Engineer: A phenylalanine on one helix of the target draws three residues of the binder, so I want to start there. What are the two chains?

Analyst: The target is the sulfurtransferase TusC from Oceanospirillaceae, and the binder is a 91-residue miniprotein.

Target sequence: MKKNILVIMRSAPYGTSSARDAIDFILTASAYDQEIRVLFIEDGIFQLLSQQKPTQDKQKRIASLISAFEMYDIEHVYFDRVSANERNLEEQQLLDCAKPADQKDIAELINLADTVLSF
Starting binder: RQEVEFGEGGLILSFVYEDGSVASALVDEATLEITAPDELEYELNSSSGDIAADARERFRFFIRTAKRYLRETGSFKMAVNYAIIETTIPF

The predicted pose of the binder on its target:
């Protein structure tokens, strides 16, 4: 039976290794045929910026890795609409693989999960 | 449900039960030893004895699994990731 794993991305793409650590987990769990859902909240929204200025290789690699989730059949990718609004970010500024989620959607994601990881 | 929060030098592992009970412990990255905060131990001790016993067994299982993968891979990150995946069990 597939296990439902929700990965919550709270950290900006720079300054720590949290974003890369989360992506490594996501790809590992996907390789072991787990049902992966990804939710970007708080500063994690910045990982989704499609027009990031590549001042550091780490920042560019993060966005590229997230764009590749489709190739691993990771299609359940969401961002918190409130977090994006608080940061004055519009949906068109974000990678198109991520769909907006309201509070009710987020509650459903958490309720479906057998494991919730927060990075 | 199992919950994991990664932090500097370790992670917080929690089990959330249907009645709202939560059992949490800090897992030290360098030793893979468990330390529970006093407040969360109080919540666990206030729950039914069956829940407390289940939580302790799940913590022990996670640590044993992580230590096994650490021996096999030599990598804390891989060991923890594999342990999270293997110990994910619906409640």
């Amino acid at each position: 039976m597939k296990k439902n794993i929700l990965v919550i991305m709270r950290s900006a793409p720079y300054g720590t290794s949290s974003a890369r650590d989360a992506i490594d987990f996501i790809l590992t769990a996907s390789a072991y045929d787990q049902e992966i859902r990804v939710l970007f909240i708080e500063d994690g929204i910045f990982q989704l910026l499609s027009q990031q200025k590549p001042t550091q290789d780490k920042q560019k690699r993060i966005a590229s890795l997230i764009s590749a989730f489709e190739m691993y059949d990771i299609e359940h990718v969401y961002f918190d609409r409130v977090s994006a609004n608080e940061r004055n970010l519009e949906e068109q500024q974000l990678l198109d693989c991520a769909k907006p989620a309201d509070q009710k959607d987020i509650a459903e994601l958490i309720n479906l999960a057998d494991t919730v990881l927060s990075f | 449900r199992q919950e994991v929060e990664f932090g500097e030098g370790g992670l917080i592992l929690s089990f959330v039960y249907e009645d709202g009970s939560v059992a949490s412990a800090l897992v030290d990255e360098a030793t893979l030893e468990i330390t529970a905060p006093d407040e969360l131990e109080y919540e666990l001790n206030s729950s039914s004895g069956d829940i407390a016993a289940d939580a302790r067994e799940r913590f022990r299982f996670f640590i044993r699994t992580a230590k096994r993968y650490l021996r096999e891979t030599g990598s804390f990150k891989m060991a923890v990731n594999y342990a999270i995946i293997e110990t994910t069990i619906p409640f």

The phenylalanine is the target's F25. Binder residues N81, I84 and I85, all on helix 3, rest against it. Nearby on the same binder helix, K77 forms a salt bridge with the target's D21, and T88 hydrogen-bonds to the target's T115. Alongside, the binder's first strand runs against the target strand 115–119, with backbone hydrogen bonds from Q2, V4 and F6. Structures and verdicts on binding alike are computed, not measured.

Engineer: The first step combines I34N + D50L + F76Y, one change on each of the binder's three helices. Is it harmful or helpful to the complex with the target?

Analyst: Helpful, by prediction, so all three changes carry forward. None of these positions meets the target before or after, and the only shift at the interface is a loss: the binder's R1 no longer rests against the target's D114. The contacts don't explain the gain.

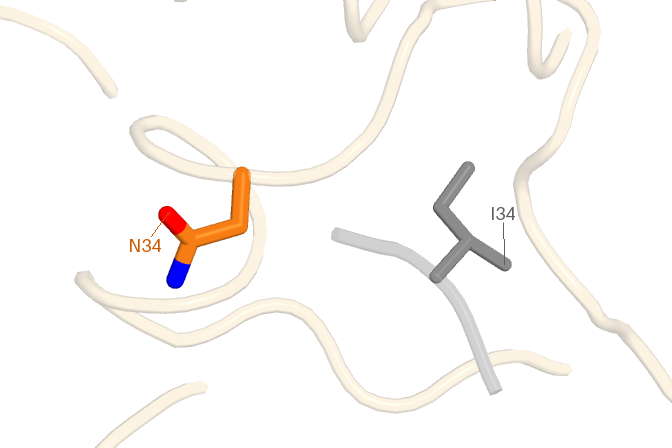
Close-up of I34N, with the old side chain in gray and the new one in orange; target residues are drawn in blue, but none is close enough to appear here. Each close-up shows one of several predicted models, with close polar atoms joined by dashes; only those that persist from model to model count as bonds in the text.

Engineer: Next is Q2M + L44S, on the first strand and in a loop. How would it change the binder's engagement with the target?

Analyst: It is predicted to strengthen engagement by a large margin, and both changes join the parent sequence. M2 keeps the backbone hydrogen bonds with the target's D114 and V116 and still lies against T115, but gives up glutamine's side-chain hydrogen bond to T115. Position 44 stays clear of the target. Methionine's nonpolar side chain may suit this contact better than an amide, though L44S came along too. Elsewhere, R1 now hydrogen-bonds to the backbone of the target's I110.

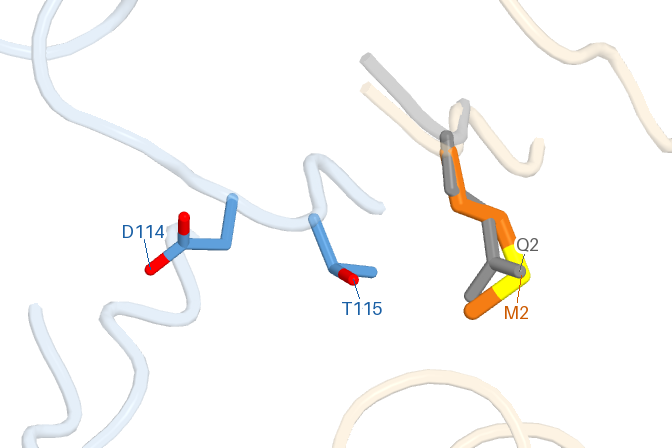
Close-up of Q2M, with the target's D114 and T115.

Engineer: F6L + T88S + F91Q touches the strand, helix 3 and the C-terminal loop. Is it expected to increase the affinity of the binder for the target?

Analyst: No; a large decrease is expected, and the parent sequence stands. L6 keeps phenylalanine's contacts with the target's L117 and F119 and the backbone hydrogen bond with S118. S88 keeps the hydrogen bond to T115 but loses contact with K3 and I5, while Q91 gives up a faint touch on K3. Those losses look small for so large a drop, and the step can't say which change is responsible.

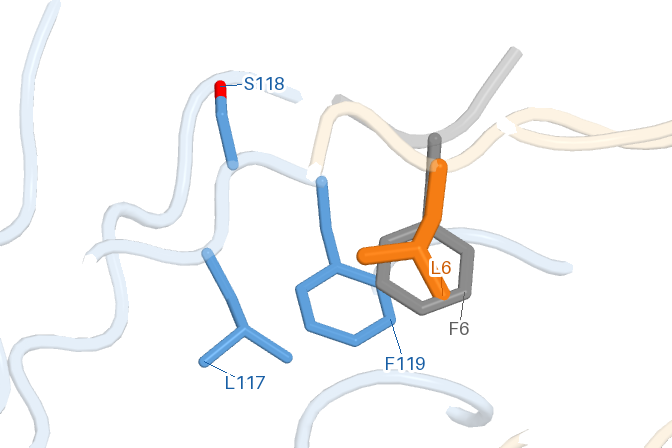
Close-up of F6L, with the target's L117, S118 and F119.

Engineer: I85N stands alone, on helix 3. Which direction does binding move?

Analyst: Downward, in the prediction, so I85 stays. Isoleucine sits against the target's F25, T28, A29 and Y32. Asparagine keeps all of these but T28 and adds a hydrogen bond to Q34. The likely reason is polarity: an amide is a poorer partner than isoleucine for these mostly nonpolar surfaces, and the new hydrogen bond doesn't make up for it.

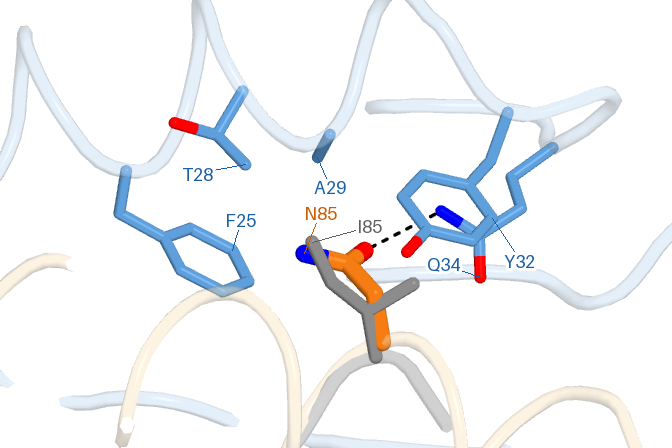
Close-up of I85N, with the target's F25, T28, A29, Y32 and Q34.

Engineer: What about E5Q + T88I? Harmful or helpful?

Analyst: Harmful, and strongly so by prediction; neither change is kept. Position 5 only grazes the target's S118 either way. At 88, isoleucine still lies against K3 and I5 and now T115, but it has no hydroxyl, so the hydrogen bond to T115 disappears. That loss may be the cause, although E5Q is not ruled out. M2 also loses its backbone hydrogen bond with D114.

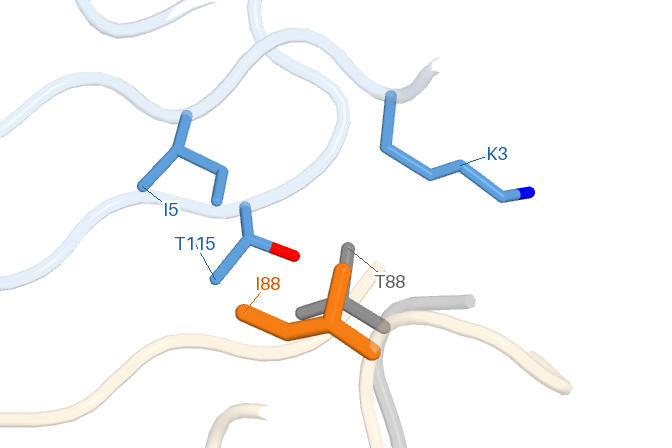
Close-up of T88I, with the target's K3, I5 and T115.

Engineer: Y82R is a single change on helix 3. How does it alter engagement?

Analyst: The prediction is that it strengthens engagement, and R82 enters the parent sequence. This is surprising from the contacts: tyrosine rests against the target's T28 and Y32, while arginine only brushes Y32. The binder's I89 does pick up contact with Q34, but that hardly accounts for the gain. The contacts leave this one largely unexplained.

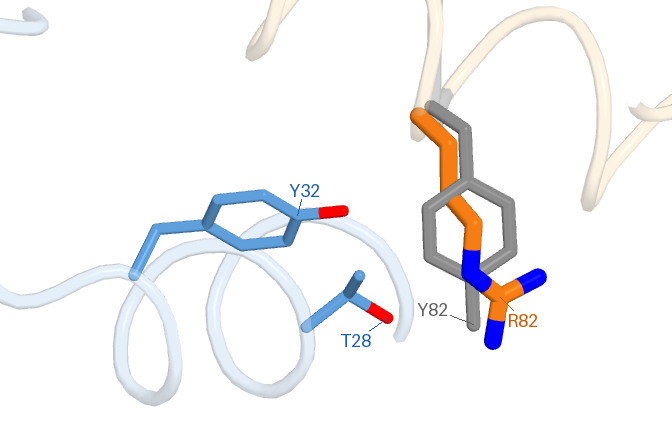
Close-up of Y82R, with the target's T28 and Y32.

Engineer: R1M + P90R changes both ends of the binder. Is an increase in affinity expected?

Analyst: Yes, an increase is expected, and both changes are carried forward. R1 gives up its side-chain hydrogen bond to the backbone of I110 and its contact with D114; M1 makes only light contact with the target from I110 to V116. R90 doesn't reach the target. Nearby, the binder's I89 gains contact with Y32, and the backbone of F91 hydrogen-bonds to K3. Neither change can be credited separately, and the contacts explain the gain only in part.

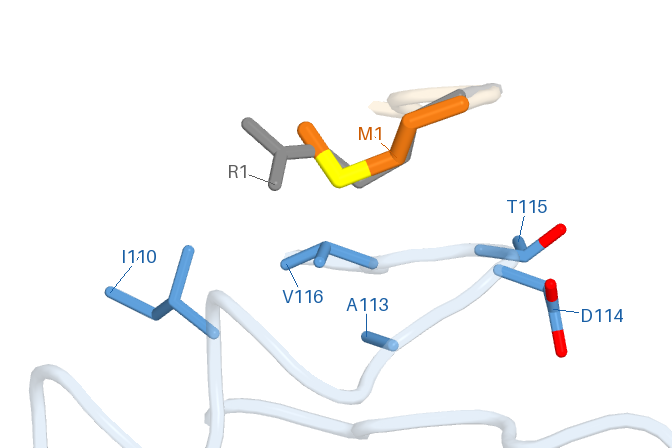
Close-up of R1M, with the target's I110, A113, D114, T115 and V116.

Engineer: With M1 now in the parent sequence, M1F + K77G comes next. Which way does binding move?

Analyst: Downward, by prediction, so both changes are dropped. F1 makes firmer contact than methionine, against the target's D114 and V116. G77, however, has no side chain to reach D21, so both the contact and the salt bridge go. Losing a positive charge opposite an aspartate is the likelier cause, though the two changes aren't separated.

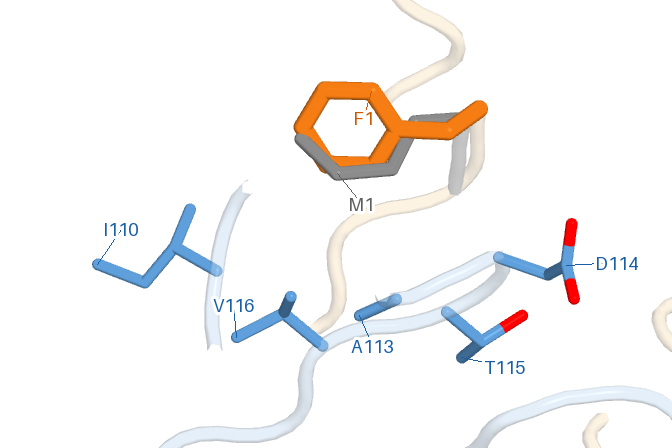
Close-up of M1F, with the target's I110, A113, D114, T115 and V116.

Engineer: Y69F + I84L makes two conservative swaps, on helices 2 and 3. Harmful or helpful?

Analyst: Neither; it is predicted to be roughly neutral, and the parent sequence is unchanged. Position 69 grazes the target's Y32 with or without the hydroxyl. L84 holds F25 but lets go of L117. The binder's E86 gains a hydrogen bond to Y32, while F91 loses its backbone one to K3. Similar size and nonpolar character at 84 may explain the small effect.

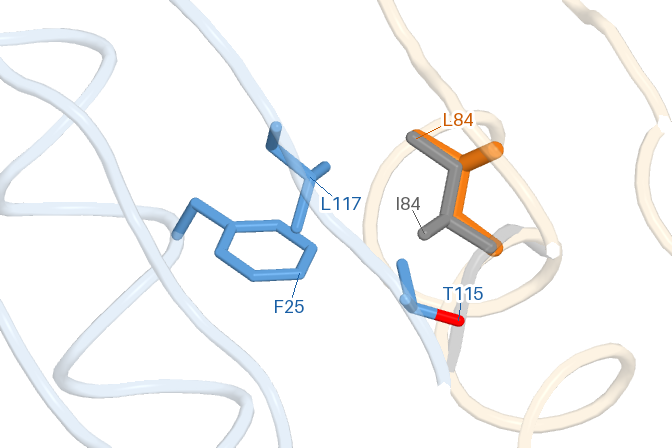
Close-up of I84L, with the target's F25, T115 and L117.

Engineer: M2I + N81R pairs the strand with helix 3. How does engagement change?

Analyst: It is predicted to stay about the same, so neither change is adopted. I2 keeps every contact of M2, which fits one nonpolar side chain replacing another. R81 reaches further than asparagine, touching the target's D24 and T28 as well as F25, and K77 gains a hydrogen bond to S17. The extra contacts bring no predicted benefit.

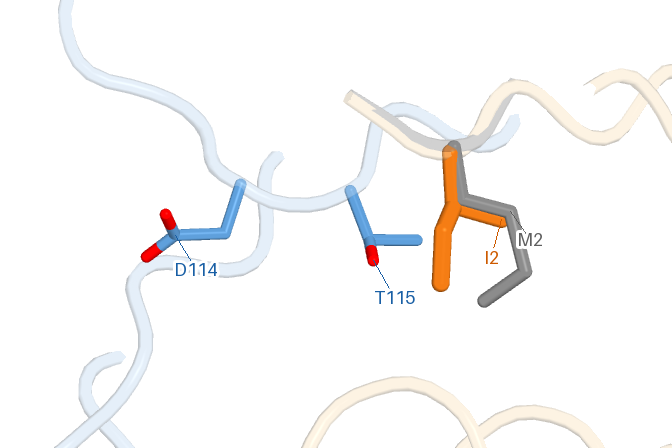
Close-up of M2I, with the target's D114 and T115.

Engineer: M1R + M2Q puts the starting residues back at both positions. Is affinity expected to rise?

Analyst: No; a decrease is expected, and both methionines stay. R1 recovers its side-chain hydrogen bond to the backbone of I110, and Q2 adds one to T115 while keeping its backbone pairing. So the pair gains hydrogen bonds and still does worse. Perhaps polar side chains pay more here to leave water than those bonds return.

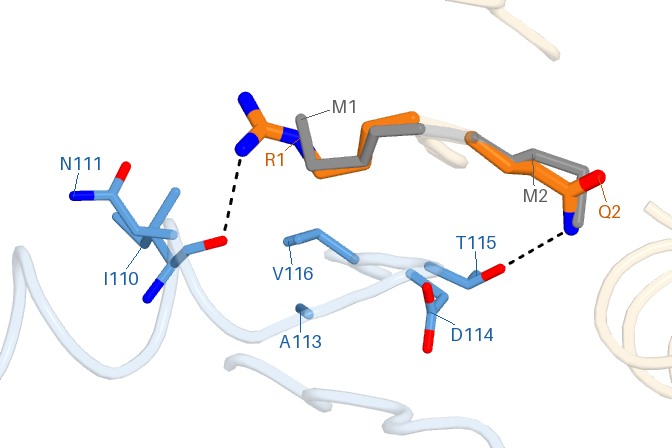
Close-up of M1R and M2Q, with the target's I110, N111, A113, D114, T115 and V116.

Engineer: E3M + R82A + I84K is a triple change. Which direction?

Analyst: Sharply downward, in the prediction; none is kept. M3 still only skims the target's V116, and A82 loses arginine's light touch on T28 and Y32. K84 stays against F25 and L117, but a charged side chain is a doubtful match for those nonpolar residues. Elsewhere, F6 loses L117 and its backbone hydrogen bond with S118, and K77 loses contact with D21. The blame can't be divided among the three.

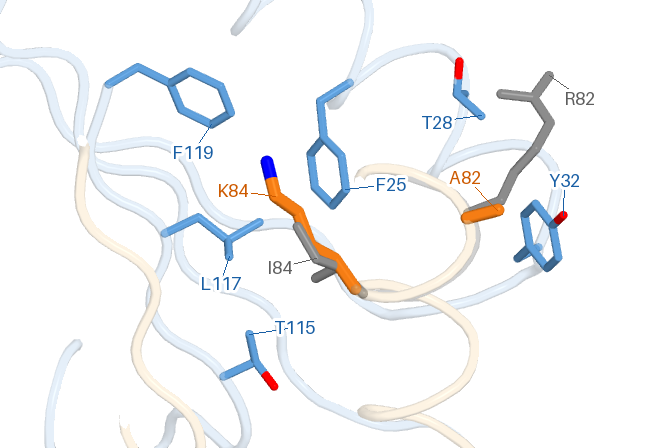
Close-up of R82A and I84K, with the target's F25, T28, Y32, T115, L117 and F119.

Engineer: F6V + T88S brings serine back at 88, now with valine at 6. Helpful or harmful?

Analyst: Roughly neutral by prediction, so the parent sequence stays as it is. V6 lets go of the target's L117 but keeps F119 and the backbone hydrogen bond with S118. S88 loses contact with K3 and I5 yet keeps its hydrogen bond to T115. Those surviving hydrogen bonds may be why the smaller side chains are tolerated. It also suggests that T88S alone needn't be what sank the earlier triple.

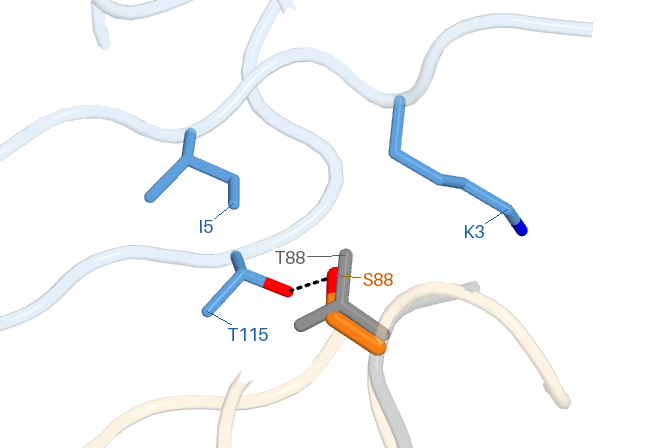
Close-up of T88S, with the target's K3, I5 and T115.

Engineer: How would E3W + F91D change engagement?

Analyst: It is predicted to leave engagement about level, and neither change is taken up. W3 settles against the target's I110 and V116, where glutamate only skimmed V116. D91 keeps the hydrogen bond to K3, as it can, because the binder's backbone makes it. The added aromatic surface earns no predicted gain in this pairing.

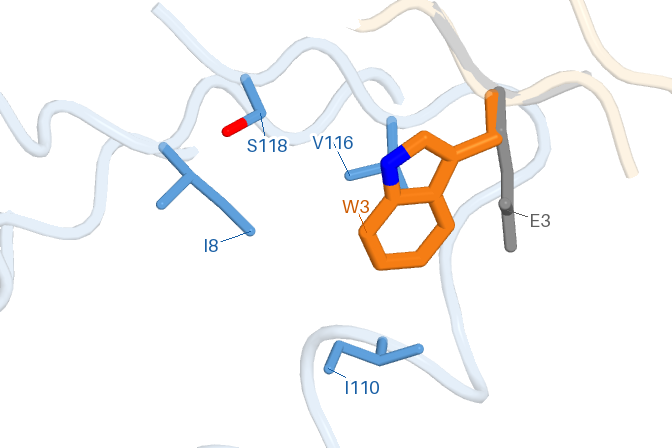
Close-up of E3W, with the target's I8, I110, V116 and S118.

Engineer: T88V + I89Y alters neighbors on helix 3. Is an increase in affinity expected?

Analyst: No; a large decrease is expected, and both are rejected. V88 keeps its contacts with the target's K3, I5 and T115 but, like isoleucine before it, loses the hydrogen bond to T115. Y89 gives up I89's hold on Y32 and Q34 for light touches on the target's M1, K3 and Q34. The missing hydroxyl at 88 is a plausible cause, but I89Y may share it.

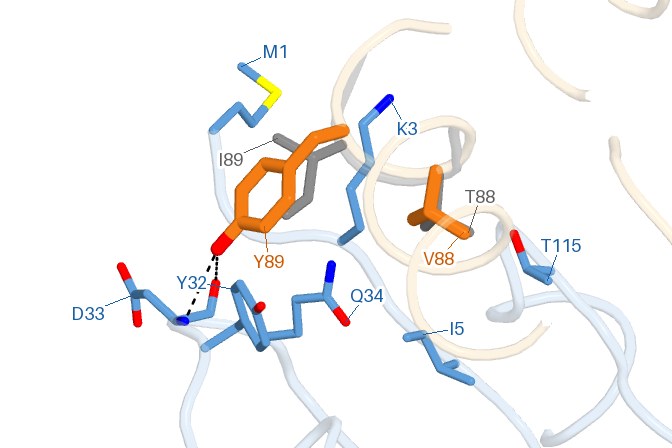
Close-up of T88V and I89Y, with the target's M1, K3, I5, Y32, D33, Q34 and T115.

Engineer: And E3D + V4M + I84L?

Analyst: Binding moves steeply downward, by prediction, so the parent sequence holds. D3 still just skims V116. M4 keeps its backbone hydrogen bonds with V116 and S118 and touches F119 as well as L117. L84 keeps L117 but loses F25, and F6 loses L117. The larger methionine may crowd F6. I84L was about neutral alongside Y69F, which turns suspicion toward the other two without proving it.

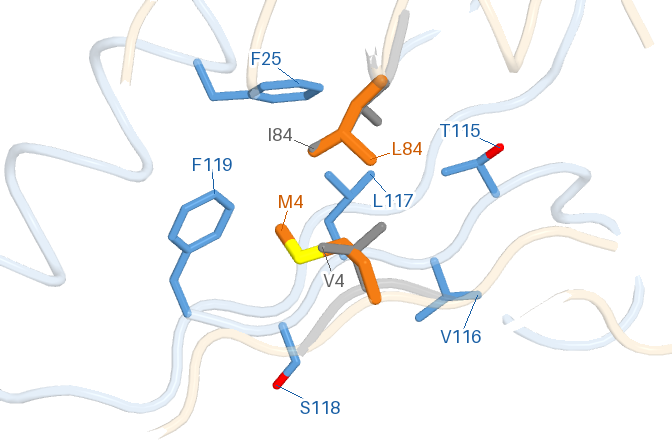
Close-up of V4M and I84L, with the target's F25, T115, V116, L117, S118 and F119.

Engineer: M1R + M2Q + S44H repeats an earlier pair and adds a loop change. Harmful or helpful?

Analyst: Harmful, by prediction, and nothing is carried forward. R1 and Q2 make the same hydrogen bonds as before, and H44 doesn't meet the target. The result matches the earlier pair, again consistent with a cost for polar side chains at the start of the strand.

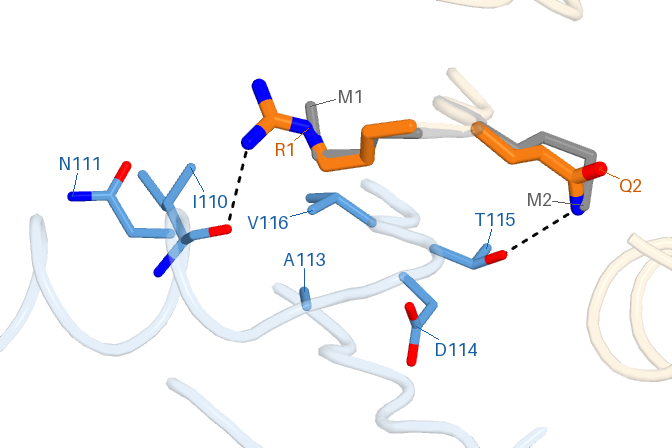
Close-up of M1R and M2Q, with the target's I110, N111, A113, D114, T115 and V116.

Engineer: Which design comes out best overall?

Analyst: The one reached with R1M + P90R, which also carries I34N, D50L, F76Y, Q2M, L44S and Y82R. It is predicted to bind far better than the start.

Final binder: MMEVEFGEGGLILSFVYEDGSVASALVDEATLENTAPDELEYESNSSSGLIAADARERFRFFIRTAKRYLRETGSYKMAVNRAIIETTIRF

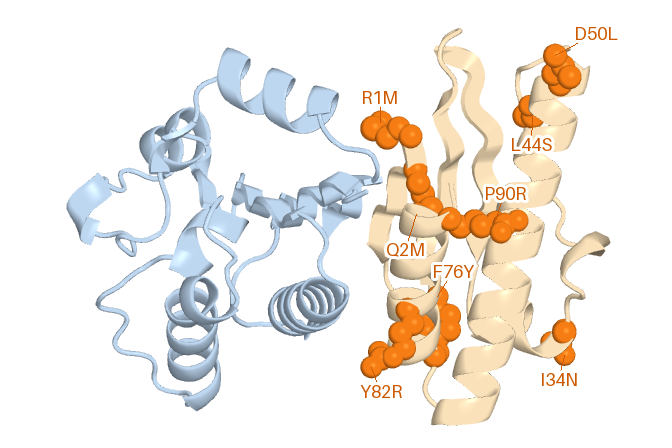
The whole final complex, with the target in pale blue, the binder in pale orange and the side chains that differ from the start as orange spheres.

Engineer: So what does this target want from a binder?

Analyst: The predictions favor a strand that pairs with the target's D114–S118 through the backbone at binder positions 2, 4 and 6. Position 2 looks best nonpolar: methionine and isoleucine fare alike, while glutamine does worse whenever it returns, though always with arginine at 1. Position 6 tolerates valine in one pairing, and V4 is best left alone, since its one replacement came in a failing triple.

On helix 3, positions 84 and 85 call for nonpolar side chains against F25 and its neighbors. The evidence is clearest at 85, where asparagine was tried alone; lysine at 84 failed only in company. Position 77 favors a positive charge facing D21. Position 88 favors a hydroxyl for T115: both replacements without one did far worse, each with a partner change, while serine had mixed results. I89 seems worth keeping, and arginine beats tyrosine at 82 for reasons the contacts don't show.

What to avoid, then, is polar side chains against the nonpolar patch, losing the charge at 77 or the hydroxyl at 88, and counting contacts as if each must help. Several added ones here brought no predicted gain.